# Side-chain swaps in a minibinder against MJECS11

The target was the UPF0304 protein MJECS11 from Methanocaldococcus jannaschii.

Target sequence: MLSKIERLILANQYKILKILENTSEYDEIIKILEEGYEIFYDEILGHIFDELPESEGQFVLDILSFYDIVVEPYKQKNPNDHEIINHPYSYFKGFDGNSETKYMAFVRFLIEDQKKFSFVAKYAKKTDNFNSHFPMLDKYRKMVELWESKYNKKYDLKREEILDILNA

Starting binder sequence: MFDDDDLDFVKRQLKDSGLSEDIQEFILELFKEAVEDKDEEAYLKLLAFSNNANFLANEKKAQRAIDAVRKKLEERRDRDRDRDRDR

The predicted pose of the binder on its target:
Amino acid sequence: MLSKIERLILANQYKILKILENTSEYDEIIKILEEGYEIFYDEILGHIFDELPESEGQFVLDILSFYDIVVEPYKQKNPNDHEIINHPYSYFKGFDGNSETKYMAFVRFLIEDQKKFSFVAKYAKKTDNFNSHFPMLDKYRKMVELWESKYNKKYDLKREEILDILNA
Amino acid sequence: MFDDDDLDFVKRQLKDSGLSEDIQEFILELFKEAVEDKDEEAYLKLLAFSNNANFLANEKKAQRAIDAVRKKLEERRDRDRDRDRDR
Repeated sequence: MLSKIERLILANQYKILKILENTSEYDEIIKILEEGYEIFYDEILGHIFDELPESEGQFVLDILSFYDIVVEPYKQKNPNDHEIINHPYSYFKGFDGNSETKYMAFVRFLIEDQKKFSFVAKYAKKTDNFNSHFPMLDKYRKMVELWESKYNKKYDLKREEILDILNA
Repeated sequence: MFDDDDLDFVKRQLKDSGLSEDIQEFILELFKEAVEDKDEEAYLKLLAFSNNANFLANEKKAQRAIDAVRKKLEERRDRDRDRDRDR
């Protein structure tokens, strides 16, 4: 899994950290890497997760953009449009923290760390910090697919077009 | 009723932004609608663009361009509020 060059680089990095932090806590990790005890590599790499594929990252950016640019400004200007205001998907609910963890974590990174999507961000309290507590992926995919196929992902959507996407 | 200098400024910011022509045109229309028609929805959408990772994650020049458009719009809105209050 790790090449000898990768193990050498990692072992040297831990040796530097050992000196900078004045600690012996990295001694075991250094030995695992230098001696090549592969069974323990997952303990070292456990904080490095598989990538979120670029297409899935783009999908999250798209659904957030739809809510942040199209839906939320519309709702603020049209507070009496109860069909949209009270729609079950009227606001971005996040993703299921149990089955959609990577997507929820990416949303939190975008909002908390990058400080983006400020209109969607206002729902953090209402949405338990964008943990929807039930799967949302299939619904959001239907919404984005309809937005793309029928409306070419344009942002100047009319009321009925917004509602069409919400009902996807 | 557009101020030609402000509109030319906005067009220049968008021209070299790296944004697609469709997005450039849409942002320009949001600016015109927010200024000429005082359209609050157009203003909110332009704010959303300025705070959106989808357009700005890897493009500093796009961020600078959208921020410049937003700042110009806010200057126009402040000027209009002062004029209305002085009446």

All structures and effects described here came from computation, and none was measured at the bench.

1. The first variant changed the binder's N to D at positions 51 and 54, in helix 3, and D to E at position 78, in helix 4. The starting design, our reference, could not be placed reliably on the target, so its residues had no assignable partners. With these swaps, binding would probably have been just as poor. The added negative charge defined no interface, and the swaps were dropped.

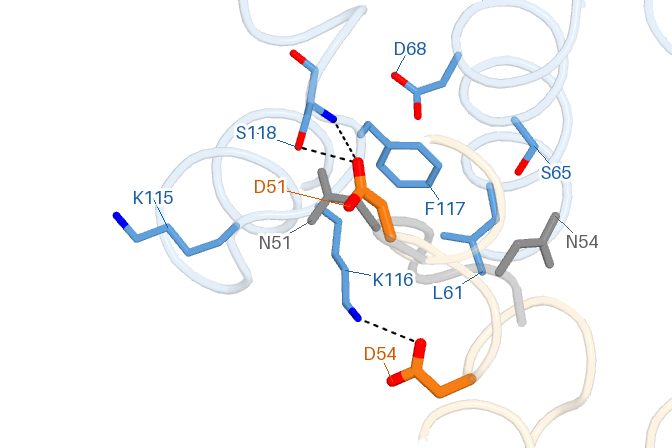
The swaps of N to D at positions 51 and 54, with old side chains gray, new ones orange, and target residues including D68, K116 and F117 blue. In every panel, a dashed line is a polar contact in that particular model; the description keeps to bonds found in a majority of the models.

2. Four swaps went into helix 3 of the reference: E to W at position 41, K to V at 45, L to M at 47 and N to M at 51. Together they were predicted to be neutral for binding. The helix became much more hydrophobic, but a greasier surface need not be a complementary one, and the placement stayed uncertain.

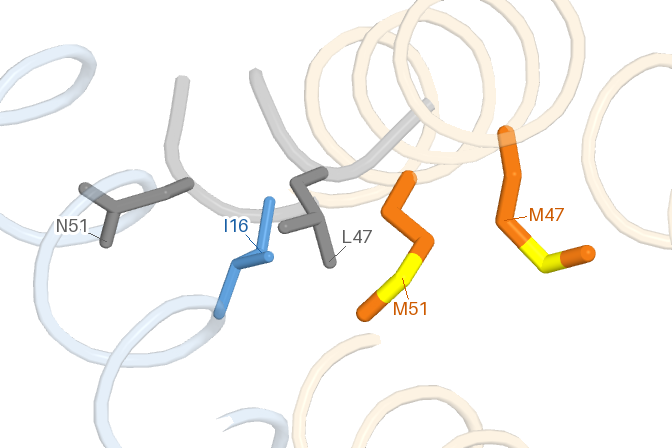
N to M at position 51 and L to M at 47, with target I16 and the old binder overlaid on the new pose.

3. The single swap of N to Q at position 51 kept the amide and lengthened the side chain by one methylene. With it installed, the design was expected to be an equally poor binder. The extra reach found no dependable partner.

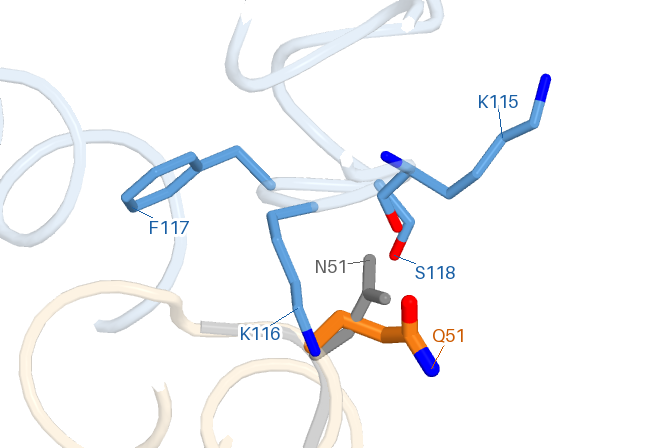
N to Q at position 51, with target K115, K116, F117 and S118.

4. This variant combined N to E at position 51, A to V at 53 and L to K at 56, all in helix 3. Afterward, the modelled binder likely bound as poorly as before. Two new charges and a branched side chain left its position on the target unresolved.

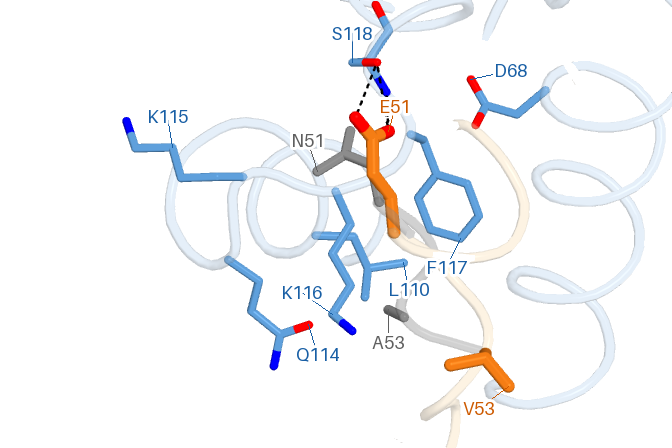
N to E at position 51 and A to V at 53, with target residues including D68, L110 and K116.

5. Near the start of helix 3, E to Q at position 40 removed a negative charge with little change in shape. The computed complex appeared no more or less stable than the reference, and gave no trustworthy contacts to interpret.

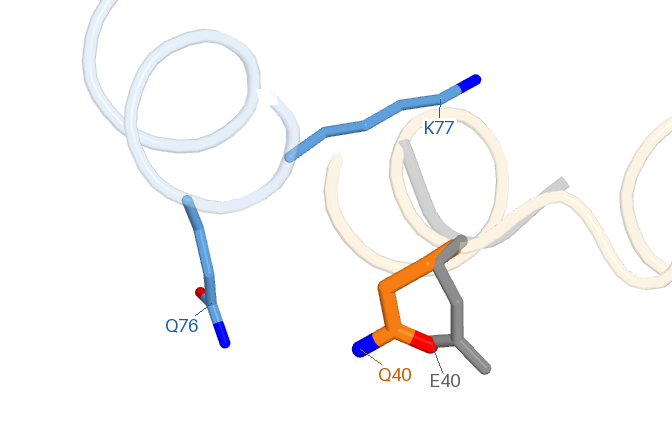
E to Q at position 40, with target Q76 and K77.

6. Here F to A at position 26, in helix 2, accompanied L to I at 44, K to M at 45 and N to D at 54, in helix 3. The set was binding-neutral in the prediction, again without a settled pose. That did not show the lost ring or amine to be dispensable, since a design this poor had little to lose.

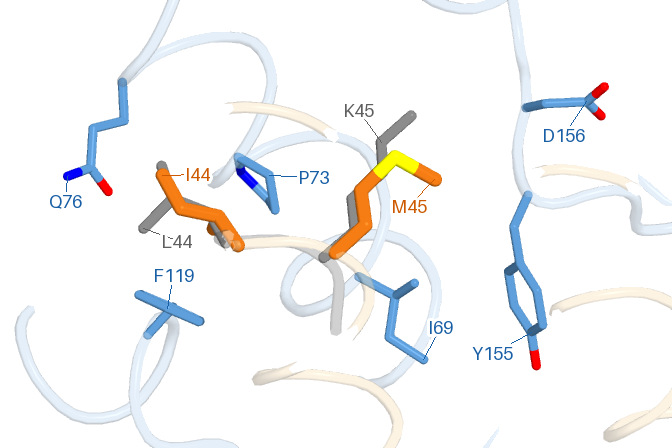
L to I at position 44 and K to M at 45, with target residues including I69, P73 and F119.

7. The swaps were F to M at position 26, in helix 2, and E to D at 40, A to L at 53 and N to M at 54, in helix 3. Predicted binding was left where it had been. More aliphatic bulk late in helix 3, in this combination, did not anchor the binder anywhere.

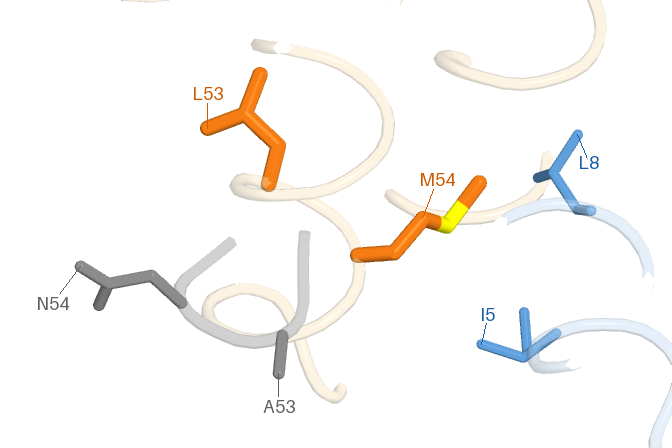
N to M at position 54 and A to L at 53, with target I5 and L8 and the old binder superposed on the new pose.

8. Helix 3 received L to Y at position 44, A to K at 48, F to M at 55 and L to D at 56. Applied to the reference, these were predicted to be neutral. Positions 44, 48 and 55 are spaced to share one face of a helix, and reshaping that face produced no credible docking.

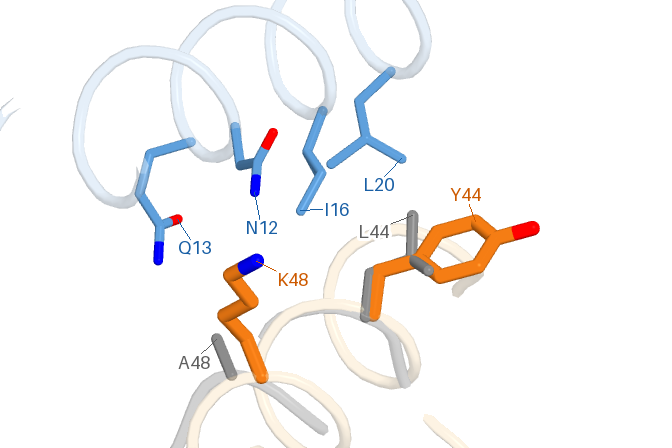
A to K at position 48 and L to Y at 44, with target N12, Q13, I16 and L20 and the old binder overlaid on the new pose.

9. This variant put one swap in each of helices 2, 3 and 4: F to D at position 26, K to M at 45 and K to E at 61. The result was expected to be an equivalent binder. A distinctly more acidic surface left the binding mode as uncertain as before.

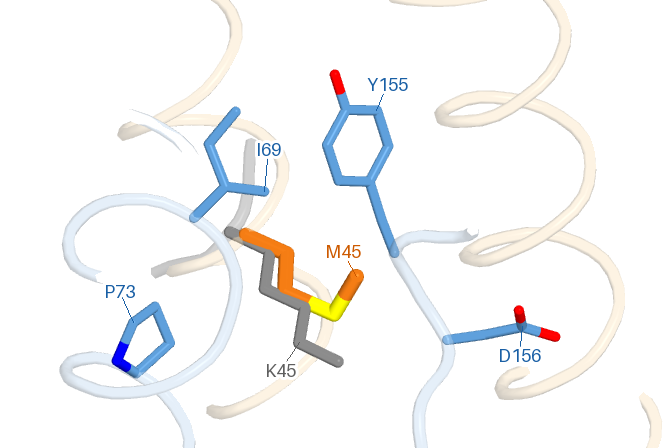
K to M at position 45, with target I69, P73, Y155 and D156.

10. V to R at position 35, in helix 2, came with L to I at 44, N to D at 54 and F to N at 55, in helix 3. By the computation, the binder likely bound as weakly as before. Two hydrophobic side chains had become polar, but without a reliable complex their roles could not be read.

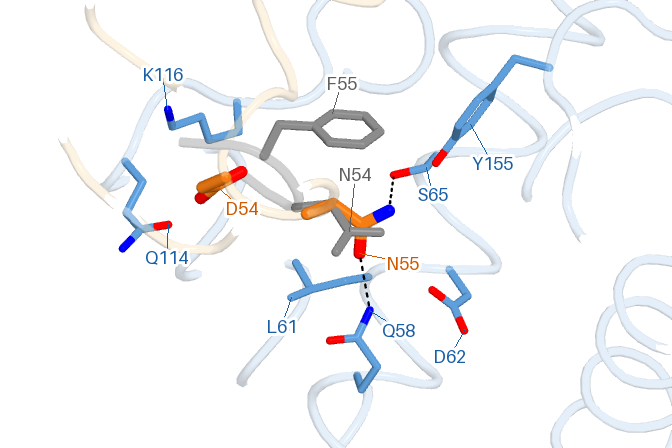
F to N at position 55 and N to D at 54, with target residues including L61, S65 and K116.

11. Three rings were introduced: A to H at position 48 and N to F at 54, in helix 3, and Q to Y at 63, in helix 4. Carrying them, the modelled complex appeared as unstable as the reference. Aromatic side chains can bury a lot of surface given a matching hollow, but no convincing fit emerged.

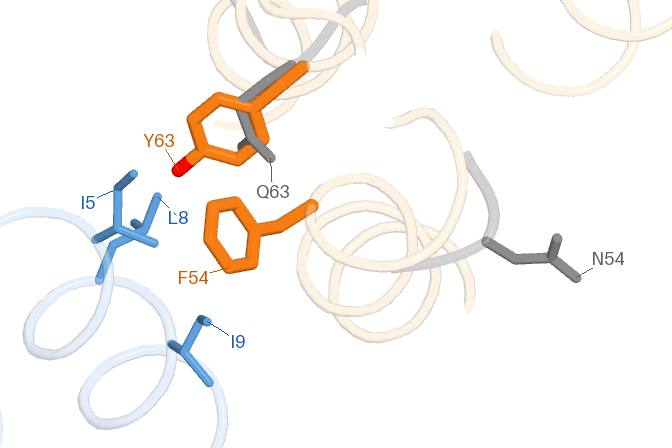
N to F at position 54 and Q to Y at 63, with target I5, L8 and I9 and the old binder superposed on the new pose.

12. K to F at position 45 replaced a flexible cation in helix 3 with a rigid, nonpolar ring. For this binder, the swap neither helped nor hindered predicted binding. Like valine and methionine there in earlier combinations, phenylalanine yielded no definite pose.

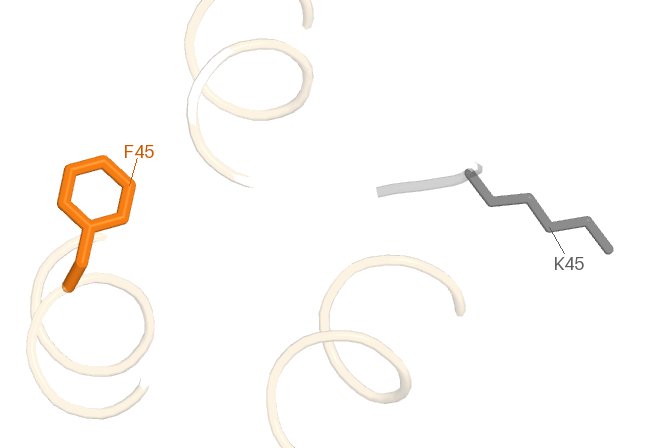
K to F at position 45, with the old binder overlaid on the new pose and no target residue near enough to draw.

13. This variant made F to Y at position 55, in helix 3, with K to D at 60 and R to K at 64, in helix 4. Binding would probably have been unaffected, according to the model. Neither the new hydroxyl nor the reversed charge could be assigned a partner.

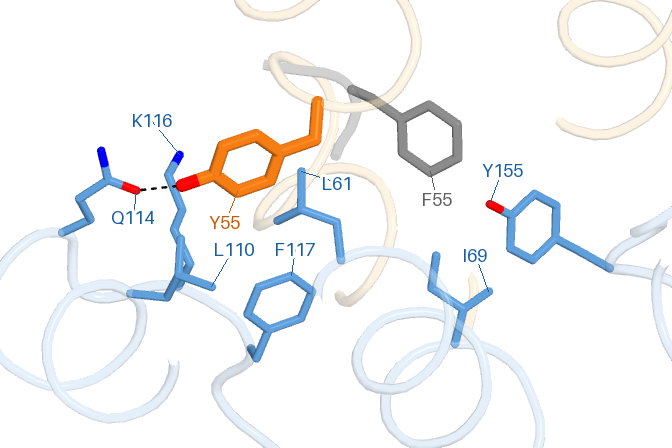
F to Y at position 55, with target residues including L61, L110, K116 and F117.

14. L to M at position 47 exchanged a branched hydrophobic side chain in helix 3 for a more flexible one. It was predicted to be neutral for binding. The placement remained doubtful, and with no swap yet carried forward, the starting design was still the reference.

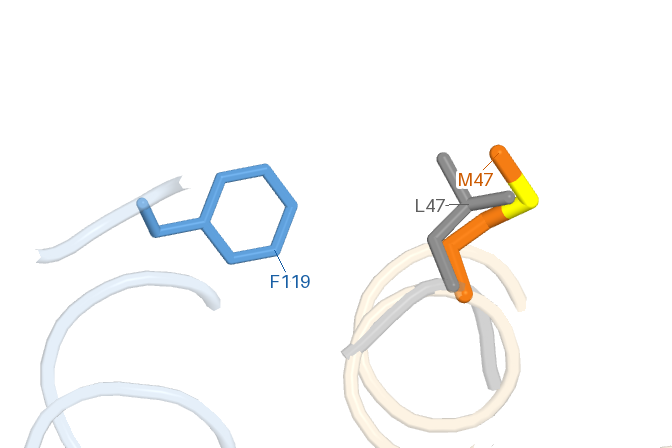
L to M at position 47, with target F119.

15. The swaps were I to L at position 23 in helix 2, N to D at 51 in helix 3, N to P at 58 in the following loop, and D to N at 80 in helix 4. None of the old residues had a defined contact. With these installed, the design was predicted to be a far superior binder, and it became the reference. It now had a definite pose, in which binder L23 rested against target Y155 and the backbone of binder D51 hydrogen-bonded to target K116. Binder P58 and N80 made no persistent contact. Leucine may have fitted the tyrosine ring better, and proline may have stiffened the loop, but no swap could be credited alone. Aspartate could suit the nearby target lysine, although its hydrogen bond did not use the carboxylate, and the same swap had brought no gain in variant 1.

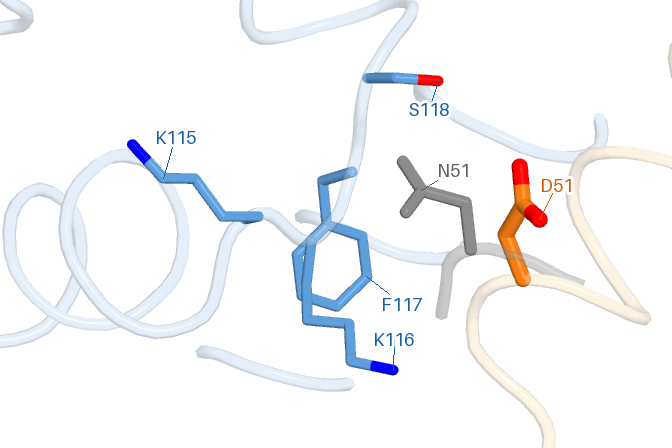
N to D at position 51, with target K115, K116, F117 and S118.

16. L to K at position 47 altered a helix 3 residue that had no lasting contact with the target in the reference. After the swap, the modelled binder likely bound slightly tighter, and this variant became the reference. Binder K47 only grazed target S118 and F119. Lysine may suit such a rim position, where its methylenes can lie beside the target while its amine stays in water. No new hydrogen bond or salt bridge accounted for the small gain.

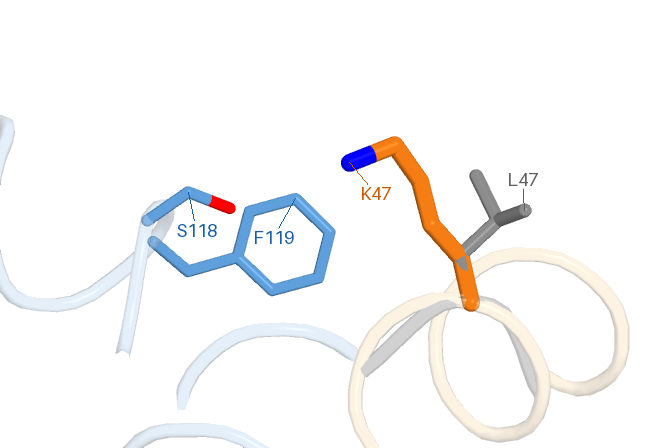
L to K at position 47, with target S118 and F119.

17. This variant combined L to A at position 30, in helix 2, with A to V at 53 and L to I at 56, in helix 3. Binder L30 and A53 had no regular target partners, while L56 brushed target S65, I69 and Y155. The computed complex appeared far more stable than the reference, and all three swaps were kept. Binder A30 and V53 still did not engage the target, and I56 lightly met only target I69 and Y155. Elsewhere, binder K45 gained a hydrogen bond to the backbone of target I69. Contacts at the swapped positions did not explain so large a gain. Less bulk in helix 2 and more in helix 3 may have repacked the binder and seated helix 3 better, though the swaps were not tested separately.

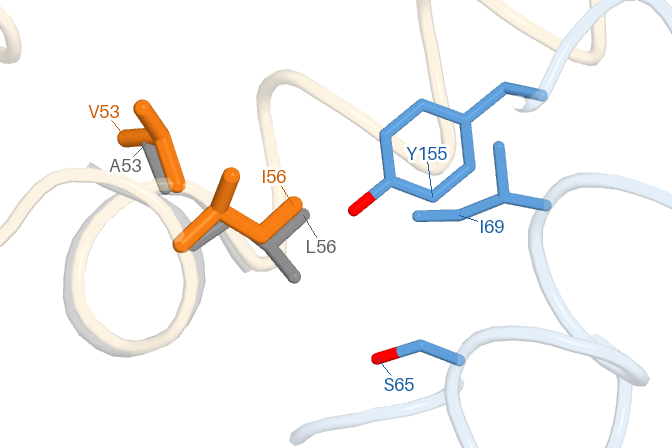
L to I at position 56 and A to V at 53, with target S65, I69 and Y155.

18. The swaps were E to D at position 25 and E to Q at 29 in helix 2, F to Y at 55 in helix 3, and K to L at 61 in helix 4. Binder F55 had nestled against target L61, L110, K116 and F117, while the other three had no consistent contact. The set greatly hindered predicted binding and was discarded. The binder could no longer be placed with confidence. Putting a hydroxyl into a largely nonpolar pocket may have cost hydration without a compensating hydrogen bond, but the other swaps could also have disturbed the helices. The same tyrosine had shown no penalty in variant 13, where there was no defined interface to lose.

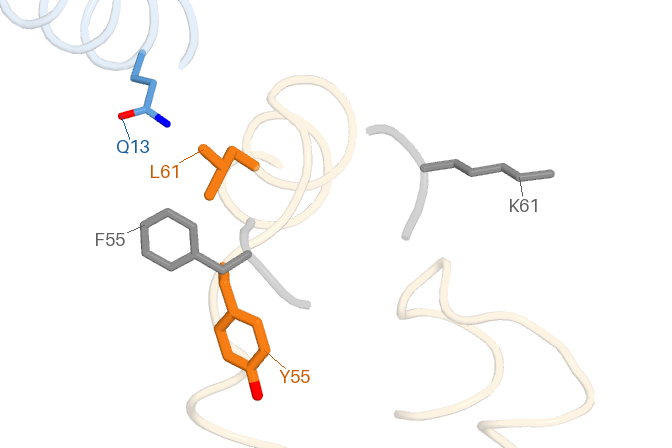
F to Y at position 55 and K to L at 61, with target Q13 and the old binder superposed on the new pose.

The best design was variant 17, which also carried the swaps of variants 15 and 16. It had a confidently modelled interface and was predicted to bind far better than the start.

Final binder sequence: MFDDDDLDFVKRQLKDSGLSEDLQEFILEAFKEAVEDKDEEAYLKLKAFSDNVNFIAPEKKAQRAIDAVRKKLEERRDRNRDRDRDR

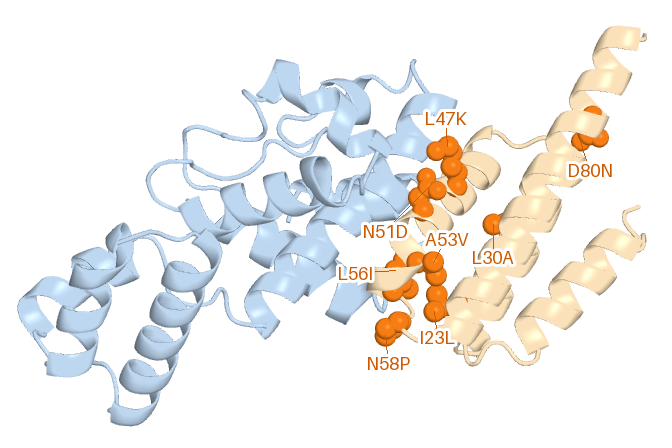
The whole final complex, with the target pale blue, the binder pale orange and the side chains that differ from the start as orange spheres.

Against this target, the predictions favored a helix with a nonpolar face and a few well-placed polar groups. In binder helix 3, L44 lay against target P73, Q76 and F119, and the small A48 fitted against target D68, I69 and F119. Binder F49 covered target I69 and Y155, while binder F55 occupied the pocket of target L61, L110, K116 and F117. From helix 2, binder L23 and F26 added hydrophobic cover for target Y155, with the phenylalanine also reaching target D156.

At one end, the favored design offered acidic side chains: binder D39 formed a salt bridge with target K77, and binder E41 lay against target P73, Y74 and K77. Further along it offered hydrogen-bonding groups. The long binder K45 reached the backbone of target I69 and Y155, and binder N52 bonded to target D68 and the backbone of target F117. Binder N54 and the backbone of D51 both held target K116.

Most of these residues were present from the start, and their individual worth was not tested in the docked design. The large gains may have come from presenting them better. The predictions therefore favored keeping this face together with binder L23, D51, P58 and N80 as one set, A30, V53 and I56 as another, and, more weakly, lysine at rim position 47. They gave no support to adding hydrophobic bulk indiscriminately, and they tentatively argued against a polar group on the ring at position 55.